A nanobody against the sheet and loops of SsgB

The binder covers a patch of β-strands and adjoining loops on the sporulation-specific cell division protein SsgB. The strands present valines, a tryptophan and a cysteine among charged side chains, while the loops are rich in aspartate and glutamate. Every structure and outcome described here comes from computer prediction, and none from experiment.

The target sequence is: MSVVEQYARAHIVTDEEDPGAVPVVLRYDPDRDPRSVRVGLPGPHEWTFSRALLERGLRAPVESGAVRVWPCGRVQAVVEFHSDNGVEVVQFESKTLVRFLRRTYTEEPVGA

The starting nanobody sequence is: EVQLVESGGGLVQPGGSLRLSCAASGFTIRNSYYIGWVRRAPGKGEELVARILPKFGFTSYADSVKGRFTISADISKNTAYLQMNSLRVEDTAVYYCAKASRRRGEPPRDPDYWGQGTLVTVSS

This is the structural model for those sequences.
Amino acid sequence: MSVVEQYARAHIVTDEEDPGAVPVVLRYDPDRDPRSVRVGLPGPHEWTFSRALLERGLRAPVESGAVRVWPCGRVQAVVEFHSDNGVEVVQFESKTLVRFLRRTYTEEPVGA
Amino acid sequence: EVQLVESGGGLVQPGGSLRLSCAASGFTIRNSYYIGWVRRAPGKGEELVARILPKFGFTSYADSVKGRFTISADISKNTAYLQMNSLRVEDTAVYYCAKASRRRGEPPRDPDYWGQGTLVTVSS
């Protein structure tokens, strides 16, 4: 079983009118936890949450624990990451998240 | 200078409705990070009641008010609103408008600007 890593660009939502894109990494490690995905932001910031939550969030607003996922128009999704220090809001192109999810299903463990 | 001025509080019977307003100055709500409502009741801590991310229209609510309260923003009036329906005695509190700021290259943070509060009393 192989780790899925997908490098992408996303936008950190701020008070600024035109925030630039930042590099992010999307990870799926089926040997560690086949039900979760990880999003790495610049610096040491990494978030782990349910793959199913991400998948449902591309179609309708959903939340679980520290993570909320919101579709935005037809082509974008916004993810909120809640922590003790506040909320980080990241905007993704939906096709980036869809491609990542499809890759995770080819690496999903067989059986159960 | 960022200022938030609440209004619309008052006395209402259980089952009634109120609409709170938060007039913002010193910034535009359209460009704001989260703006929302926090309430404080005697013997209870602060509770984030509702917030909105105006750029996208995304809202979130405390479980205690879901389905009864609606937050909104009117960009042309630079004002946020909290429509409170089906009010209950436990909704009695001072309601504060609060704004979080988020600048590029800085960590996310809790609200850093607060209004003076408006009292809502729900009582028969």
């Amino acid at each position: 079983m192989s780790v899925v890593e997908q490098y992408a660009r996303a936008h950190i939502v701020t008070d600024e009118e035109d925030p630039g894109a930042v590099p992010v990494v999307l990870r799926y490690d089926p040997d560690r936890d086949p039900r979760s995905v990880r999003v790495g932001l610049p610096g040491p910031h990494e978030w782990t949450f349910s793959r199913a939550l991400l998948e449902r969030g591309l179609r309708a607003p959903v939340e679980s624990g520290a993570v909320r996922v919101w579709p935005c128009g037809r082509v974008q999704a916004v993810v909120e990451f809640h922590s003790d220090n506040g909320v980080e809001v990241v905007q993704f192109e939906s096709k980036t998240l869809v491609r990542f999810l499809r890759r995770t299903y080819t690496e999903e463990p067989v059986g159960a | 200078e960022v200022q938030l001025v609440e209004s619309g509080g008052g006395l209402v019977q259980p089952g009634g409705s109120l609409r709170l307003s938060c007039a913002a100055s010193g910034f535009t709500i359209r460009n704001s990070y989260y703006i929302g409502w926090v309430r404080r009741a005697p013997g209870k801590g602060e509770e984030l009641v509702a917030r909105i991310l105006p750029k996208f229209g995304f809202t979130s609510y405390a479980d205690s008010v879901k389905g009864r309260f609606t937050i909104s923003a009117d960009i042309s009036k630079n004002t946020a609103y909290l429509q409170m329906n089906s009010l209950r005695v436990e909704d009695t509190a001072v309601y504060y408008c609060a704004k979080a700021s988020r600048r590029r290259g800085e960590p996310p943070r809790d609200p850093d600007y607060w209004g003076q509060g408006t009292l809502v009393t729900v009582s028969s």

Numbering runs sequentially along each chain and follows no antibody scheme. Each round makes replacements in the parent, the best design so far, and is judged against it.

Round 1 makes N31→R in CDR1 and S101→E in CDR3, and the variant is predicted to bind worse. Both original residues graze the target's D15, and N31 also brushes its E17. The variant cannot be placed reliably on SsgB, so its contacts are unknown. A glutamate near D15 may be repelled, but the two replacements are not tested apart.

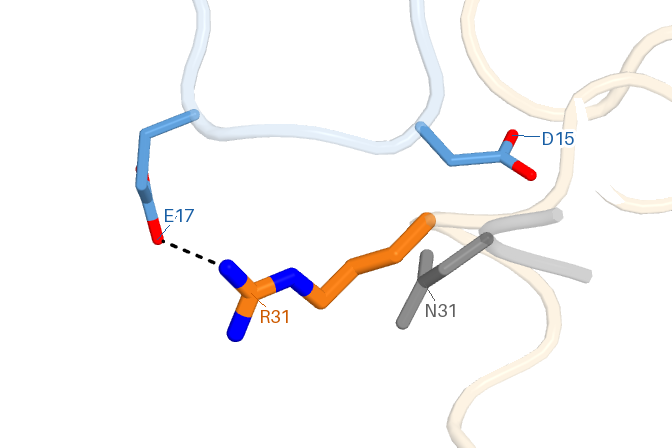
N31→R beside target D15 and E17, with the old side chain gray, the new one orange and target residues blue. The close-ups each come from a single predicted structure, whose polar contacts are dashed; the discussion ignores those that don't recur across predictions.

In round 2, E106→S in CDR3 leaves predicted binding about the same. Neither glutamate nor serine keeps a lasting contact with the target, which fits the lack of effect. The starting design remains the parent.

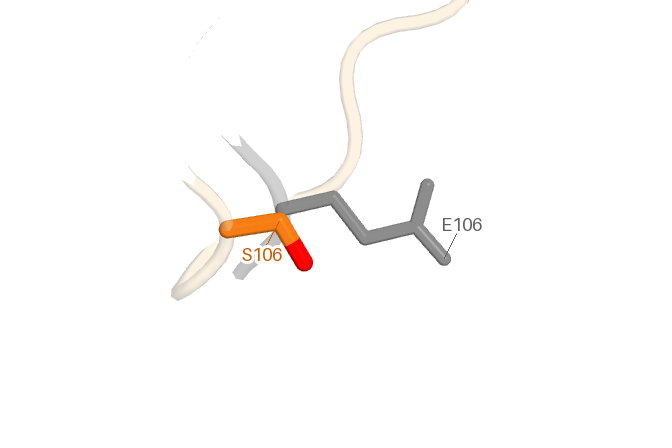
E106→S, with no target residue near enough to be drawn.

Round 3 combines Y33→K in CDR1 with K55→P in CDR2 and underperforms in silico. The parent's Y33 lies against target V13 and V89 and hydrogen-bonds to the backbone of V87, while its K55 only skims target T14 and E16. No dependable pose emerges for the variant. Lysine may cover the valines poorly, and proline may distort CDR2.

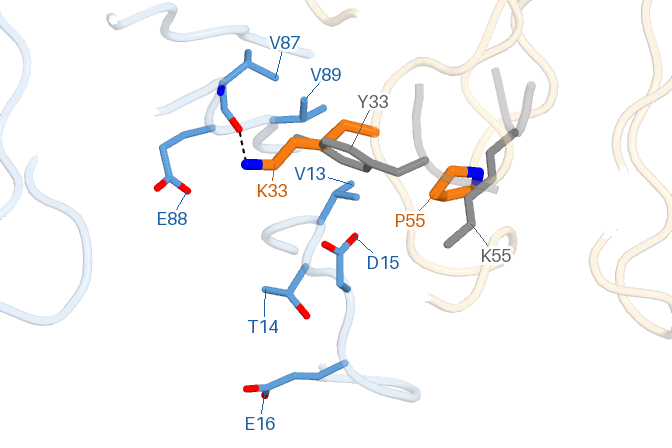
Y33→K and K55→P with target V13 to E16 and V87 to V89.

F58→W, alone in round 4, is expected to hurt. This CDR2 phenylalanine rests on target W70, C72 and V78, and with tryptophan the binder's placement becomes uncertain. The broader, rigid ring may not fit, even though its neighbours are largely nonpolar.

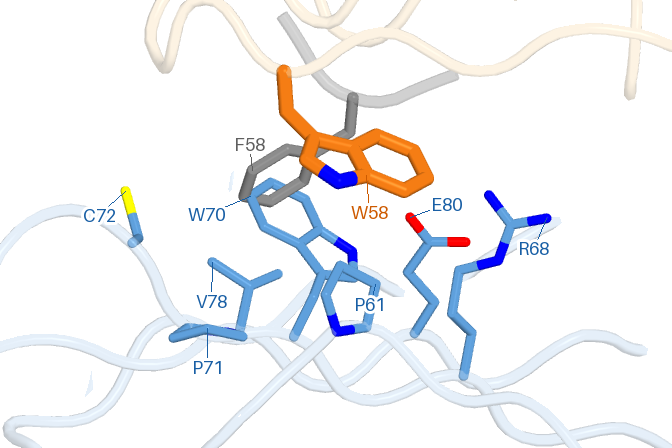
F58→W among target residues including P61, W70, C72 and V78.

With R102→Q in round 5, the nanobody is predicted to bind worse. From CDR3, R102 lies along target T14, bonds to D15 through its backbone and forms a salt bridge with E88. The variant has no well-defined pose. Since glutamine can offer the same backbone bonds, the lost charge or reach is the likelier cause.

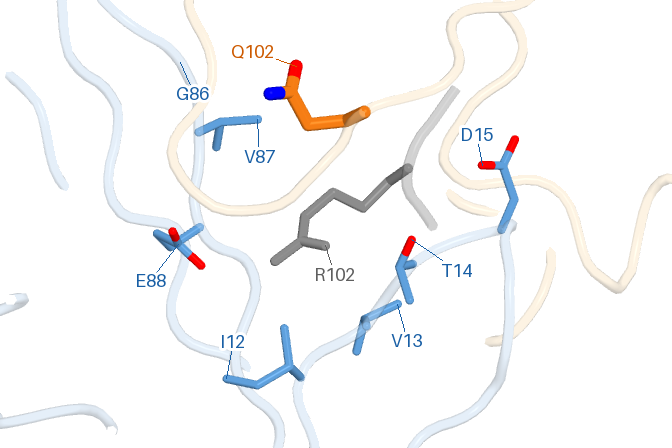
R102→Q with target I12 to D15 and G86 to E88.

Round 6 pairs S32→T in CDR1 with F56→L in CDR2, and the pair underperforms in silico. S32 has only a glancing contact with target D15, whereas F56 nestles among target V13, C72, V78 and Q91. The new interface is unresolved. Leucine may underfill the ring's space, though threonine could share the blame.

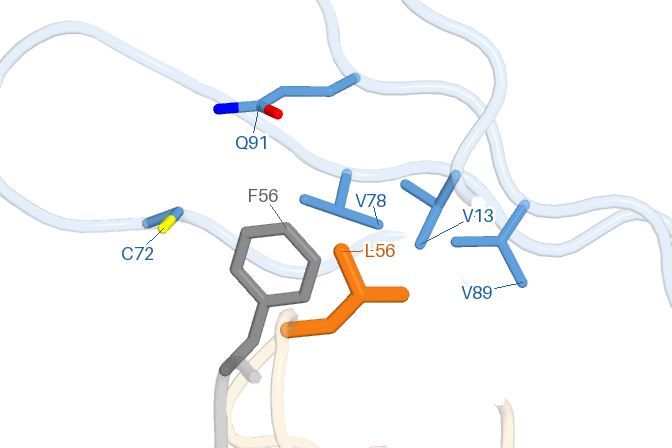
F56→L laid onto the parent's pose, with target V13, C72, V78, V89 and Q91.

Y34→A in CDR1 and P108→A in CDR3, made together in round 7, are expected to hurt. Y34 hydrogen-bonds to target E80 and touches V87 and V89, and P108 sits on target G86, V87 and E88. The variant finds no convincing position, perhaps because the alanines remove contact surface and loosen CDR3.

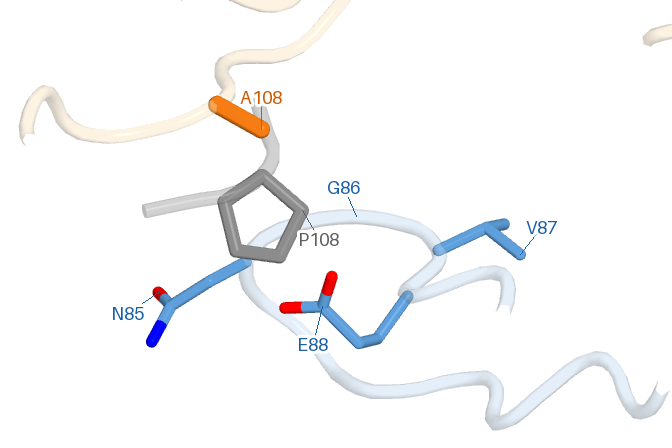
P108→A laid onto the parent's pose, beside target N85 to E88.

Round 8 makes D110→N in CDR3, and this design is predicted to bind better. Aspartate only brushes the target loop from D84 to G86. Asparagine hydrogen-bonds to the backbone of D84 and pairs main chain to main chain with N85, while binder Y33 gains a bond to the backbone of target V89. The amide probably suits this loop because it supplies a hydrogen-bond donor and removes a negative charge near D84. N110 is carried forward in the new parent.

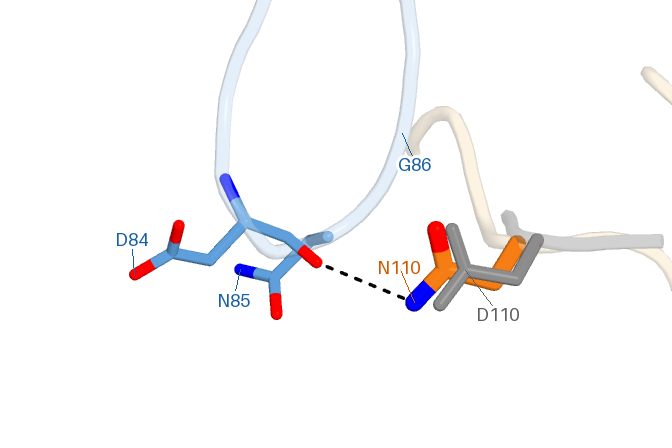
D110→N next to target D84, N85 and G86.

In round 9, R51→D in CDR2 and K99→Y in CDR3 give a variant predicted to bind far worse. In the parent, R51 forms a salt bridge with target E80 and a hydrogen bond with H82, despite lying near R68, and K99 pairs with target D15. No trustworthy pose remains. Removing both positive charges, and putting an acid opposite E80, plausibly explains the large decline.

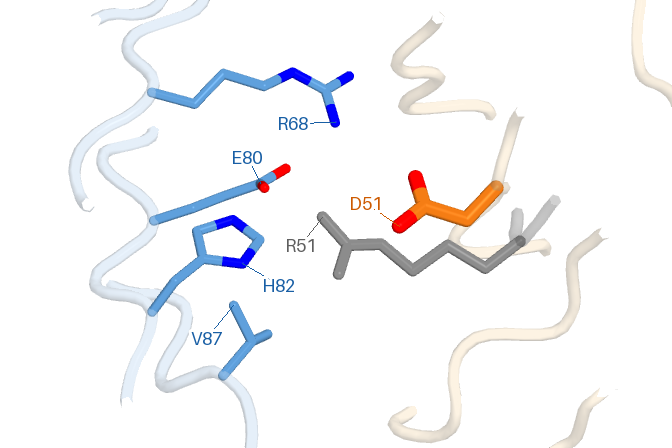
R51→D with target R68, E80, H82 and V87.

Round 10, with R103→T and N110→R in CDR3, underperforms in silico. R103 makes only fleeting contact with target T14 and E16, but N110 holds the backbone of target D84 and N85. The variant's contacts cannot be established. Arginine may be too long to reproduce the asparagine's fit, although its effect is not isolated.

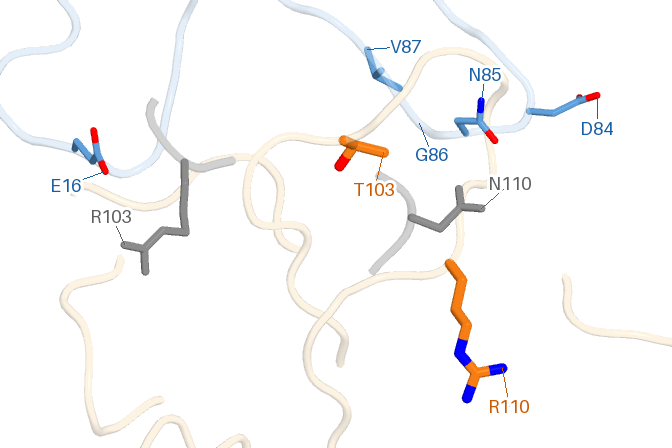
N110→R and R103→T laid onto the parent's pose, with target E16 and D84 to V87.

The replacements of round 11, F58→E and P108→S, are expected to hurt. The parent's F58 meets target W70 and V78, and its P108 covers target G86 to E88, but the variant has no reliable placement. Glutamate may be unwelcome near target E80, and serine lacks the proline's nonpolar ring.

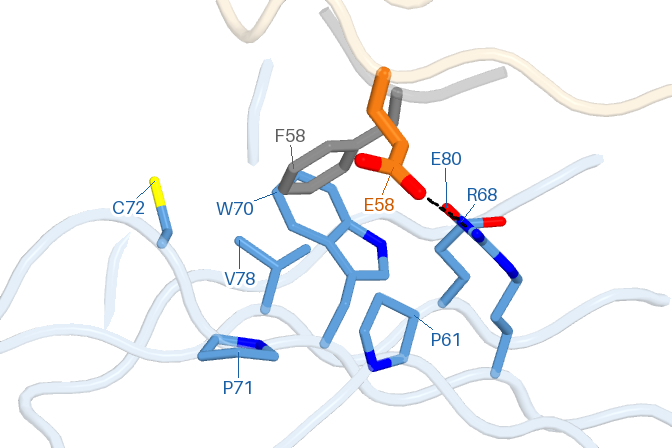
F58→E among target residues including R68, W70, V78 and E80.

Round 12 introduces R104→P and P108→N in CDR3, and the result is predicted to bind worse. R104 forms a salt bridge with target E16 and hydrogen-bonds to the backbone of D18 and P19, while P108 rests on target G86 to E88. The new pose is too uncertain to read, and losing either set of contacts could account for the outcome.

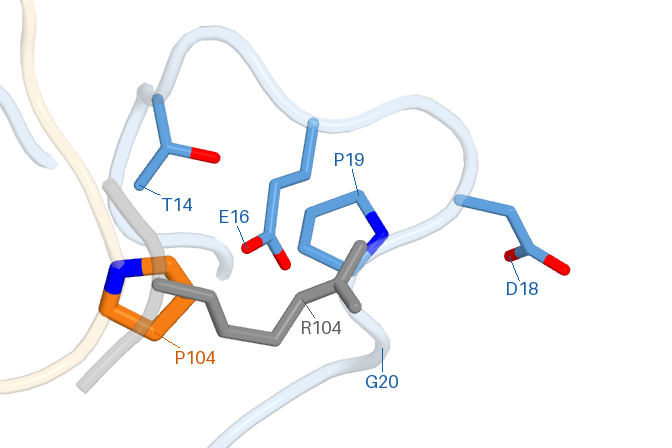
R104→P beside target T14, E16, D18, P19 and G20.

F56→H with R109→N, in round 13, underperforms in silico. F56 occupies the mostly nonpolar site around target V13, C72 and V78, and R109 in CDR3 bonds to target N85 through backbone atoms alone. No clear binding mode survives. Asparagine could in principle keep that bond, so suspicion falls more on the smaller, more polar histidine.

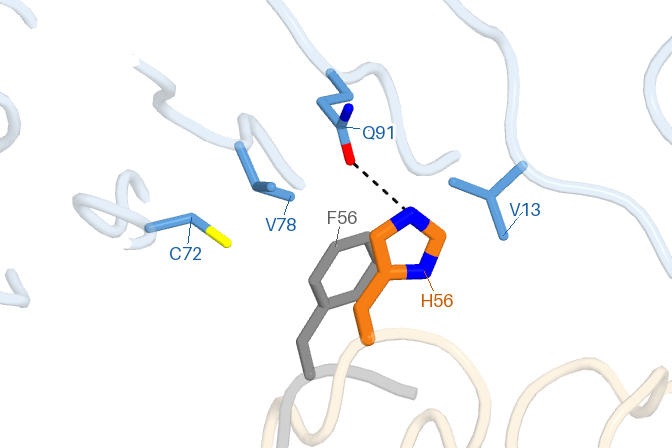
F56→H with target V13, C72, V78 and Q91.

Round 14 joins Y33→F to F58→R and outperforms the parent in silico. F33 stays against target V13 and V89 and keeps its backbone bond to D15, but gives up tyrosine's bonds to the backbone of V87 and V89. R58 retains target W70 and trades V78 for P61, although it approaches the like charge of R68. Binder F56 now reaches W70 too, while Y34 loses target V89 and R51 loses its salt bridge with target E80. Arginine can lie favorably across a tryptophan ring, which may offset these losses, but neither replacement can be credited alone. Both pass into the new parent.

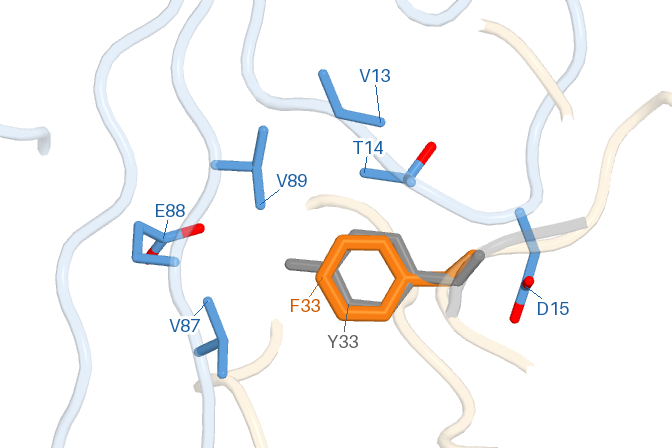
Y33→F with target V13 to D15 and V87 to V89.

In round 15, R104→P and P108→L are expected to hurt. Position 104 gives up its contact and hydrogen bond with target P19 and settles against T14 and E16. L108 keeps the proline's partners and adds target N85. Binder F33 and N110 pick up target V87 and G86 respectively, but N110 loses its bond to the D84 backbone. The extra contact apparently does not repay the lost hydrogen bonds.

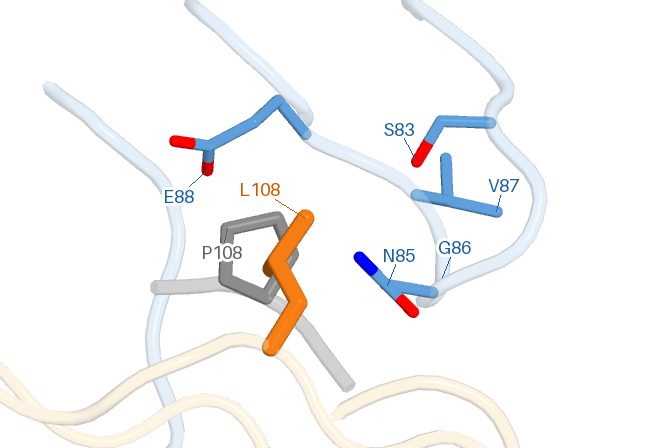
P108→L beside target S83 and N85 to E88.

Round 16 brings Y34→M in CDR1 and P107→S in CDR3, a combination predicted to bind better. M34 leans on target V87 in place of tyrosine's hydrogen bond to E80. S107 hydrogen-bonds to target H45, where proline had no persistent partner. Binder R51 recovers its salt bridge with E80 while releasing H82, and binder F56 gains contact with target V78. Methionine may free E80 for the arginine, or the serine's bond may matter more. Both replacements are kept in the parent.

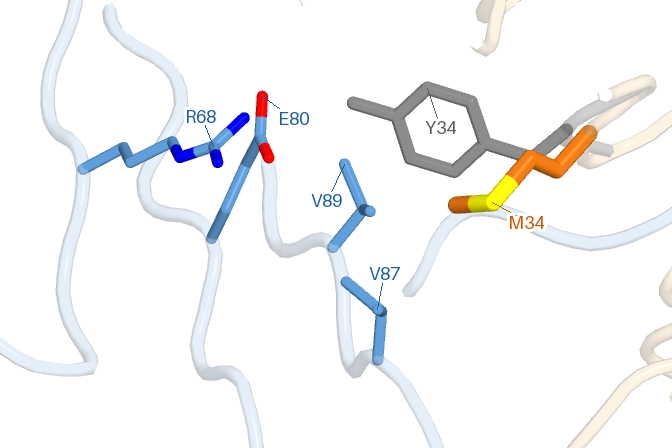
Y34→M with target R68, E80, V87 and V89.

Round 17 applies E106→S to this parent, and it underperforms in silico. Glutamate has no stable contact and serine merely grazes target N85 and G86, so local contacts explain little. Elsewhere, binder R102 loses its main-chain pairing with target D15, R104 its salt bridge with E16, and S107 its bond to H45, while R102 gains target I12 and G105 bonds to N85. CDR3 seems to rearrange, which may be why a replacement that is neutral in round 2 is costly here.

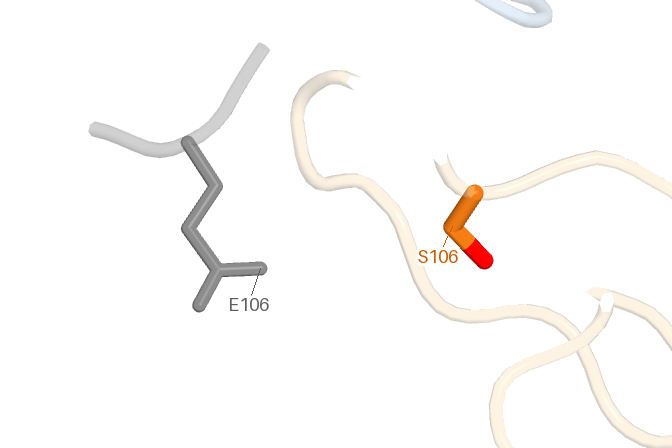
E106→S with the parent laid onto the new pose and no target residue near enough to be drawn.

With F33→Y and R58→M in round 18, the design is predicted to bind far worse. Y33 exchanges nonpolar contact with target V87 for a bond to its backbone. M58 keeps target W70 but leaves P61 for V78 and E80. Binder F56 loses W70, and binder S60 and S107 lose their bonds to target R68 and H45. The result mirrors round 14 and suggests that the arrangement around W70 matters, though positions 33 and 58 again change together.

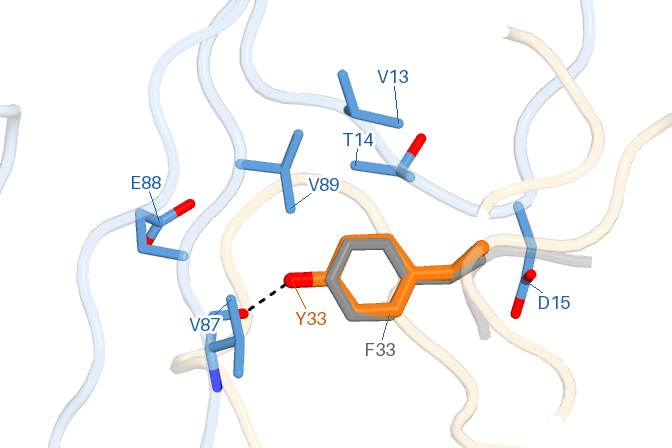
F33→Y with target V13 to D15 and V87 to V89.

The best design is that of round 16, which carries Y33→F, Y34→M, F58→R, P107→S and D110→N and is predicted to bind far better than the start, with a confidently modelled interface.

Its sequence is: EVQLVESGGGLVQPGGSLRLSCAASGFTIRNSFMIGWVRRAPGKGEELVARILPKFGRTSYADSVKGRFTISADISKNTAYLQMNSLRVEDTAVYYCAKASRRRGESPRNPDYWGQGTLVTVSS

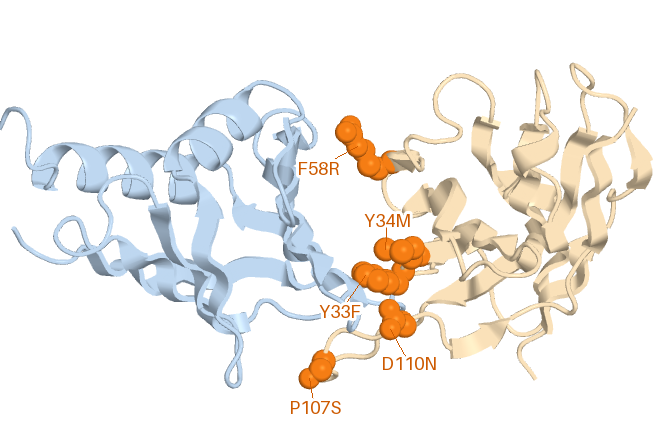
The whole final complex, with the target pale blue, the binder pale orange and side chains that differ from the start as orange spheres.

The predictions favor a binder that covers the strands of SsgB with nonpolar side chains. Phenylalanine at 33, methionine at 34 and leucine at 53 together cover target V13, V87 and V89. Phenylalanine at 56 fills the site by target W70, C72 and V78, arginine at 58 lies along target P61 and W70, and proline at 108 rests on target G86 to E88. Much of this evidence comes from paired replacements, and L53 is never varied.

Around that core, the predictions favor positive charges facing the target's acids, with binder R51 at E80, K99 at D15, R102 at E88 and R104 at E16. They also favor short, neutral hydrogen-bonding side chains in CDR3, namely asparagine at 110 for the backbone of target D84 and, less certainly, serine at 107 for target H45. They weigh against removing those positive charges, placing acids near the target's own, shrinking the ring at 56, putting tryptophan at 58 or proline at 104, and replacing P108. Even binder E106, with no lasting contact of its own, appears worth keeping in the final form of CDR3.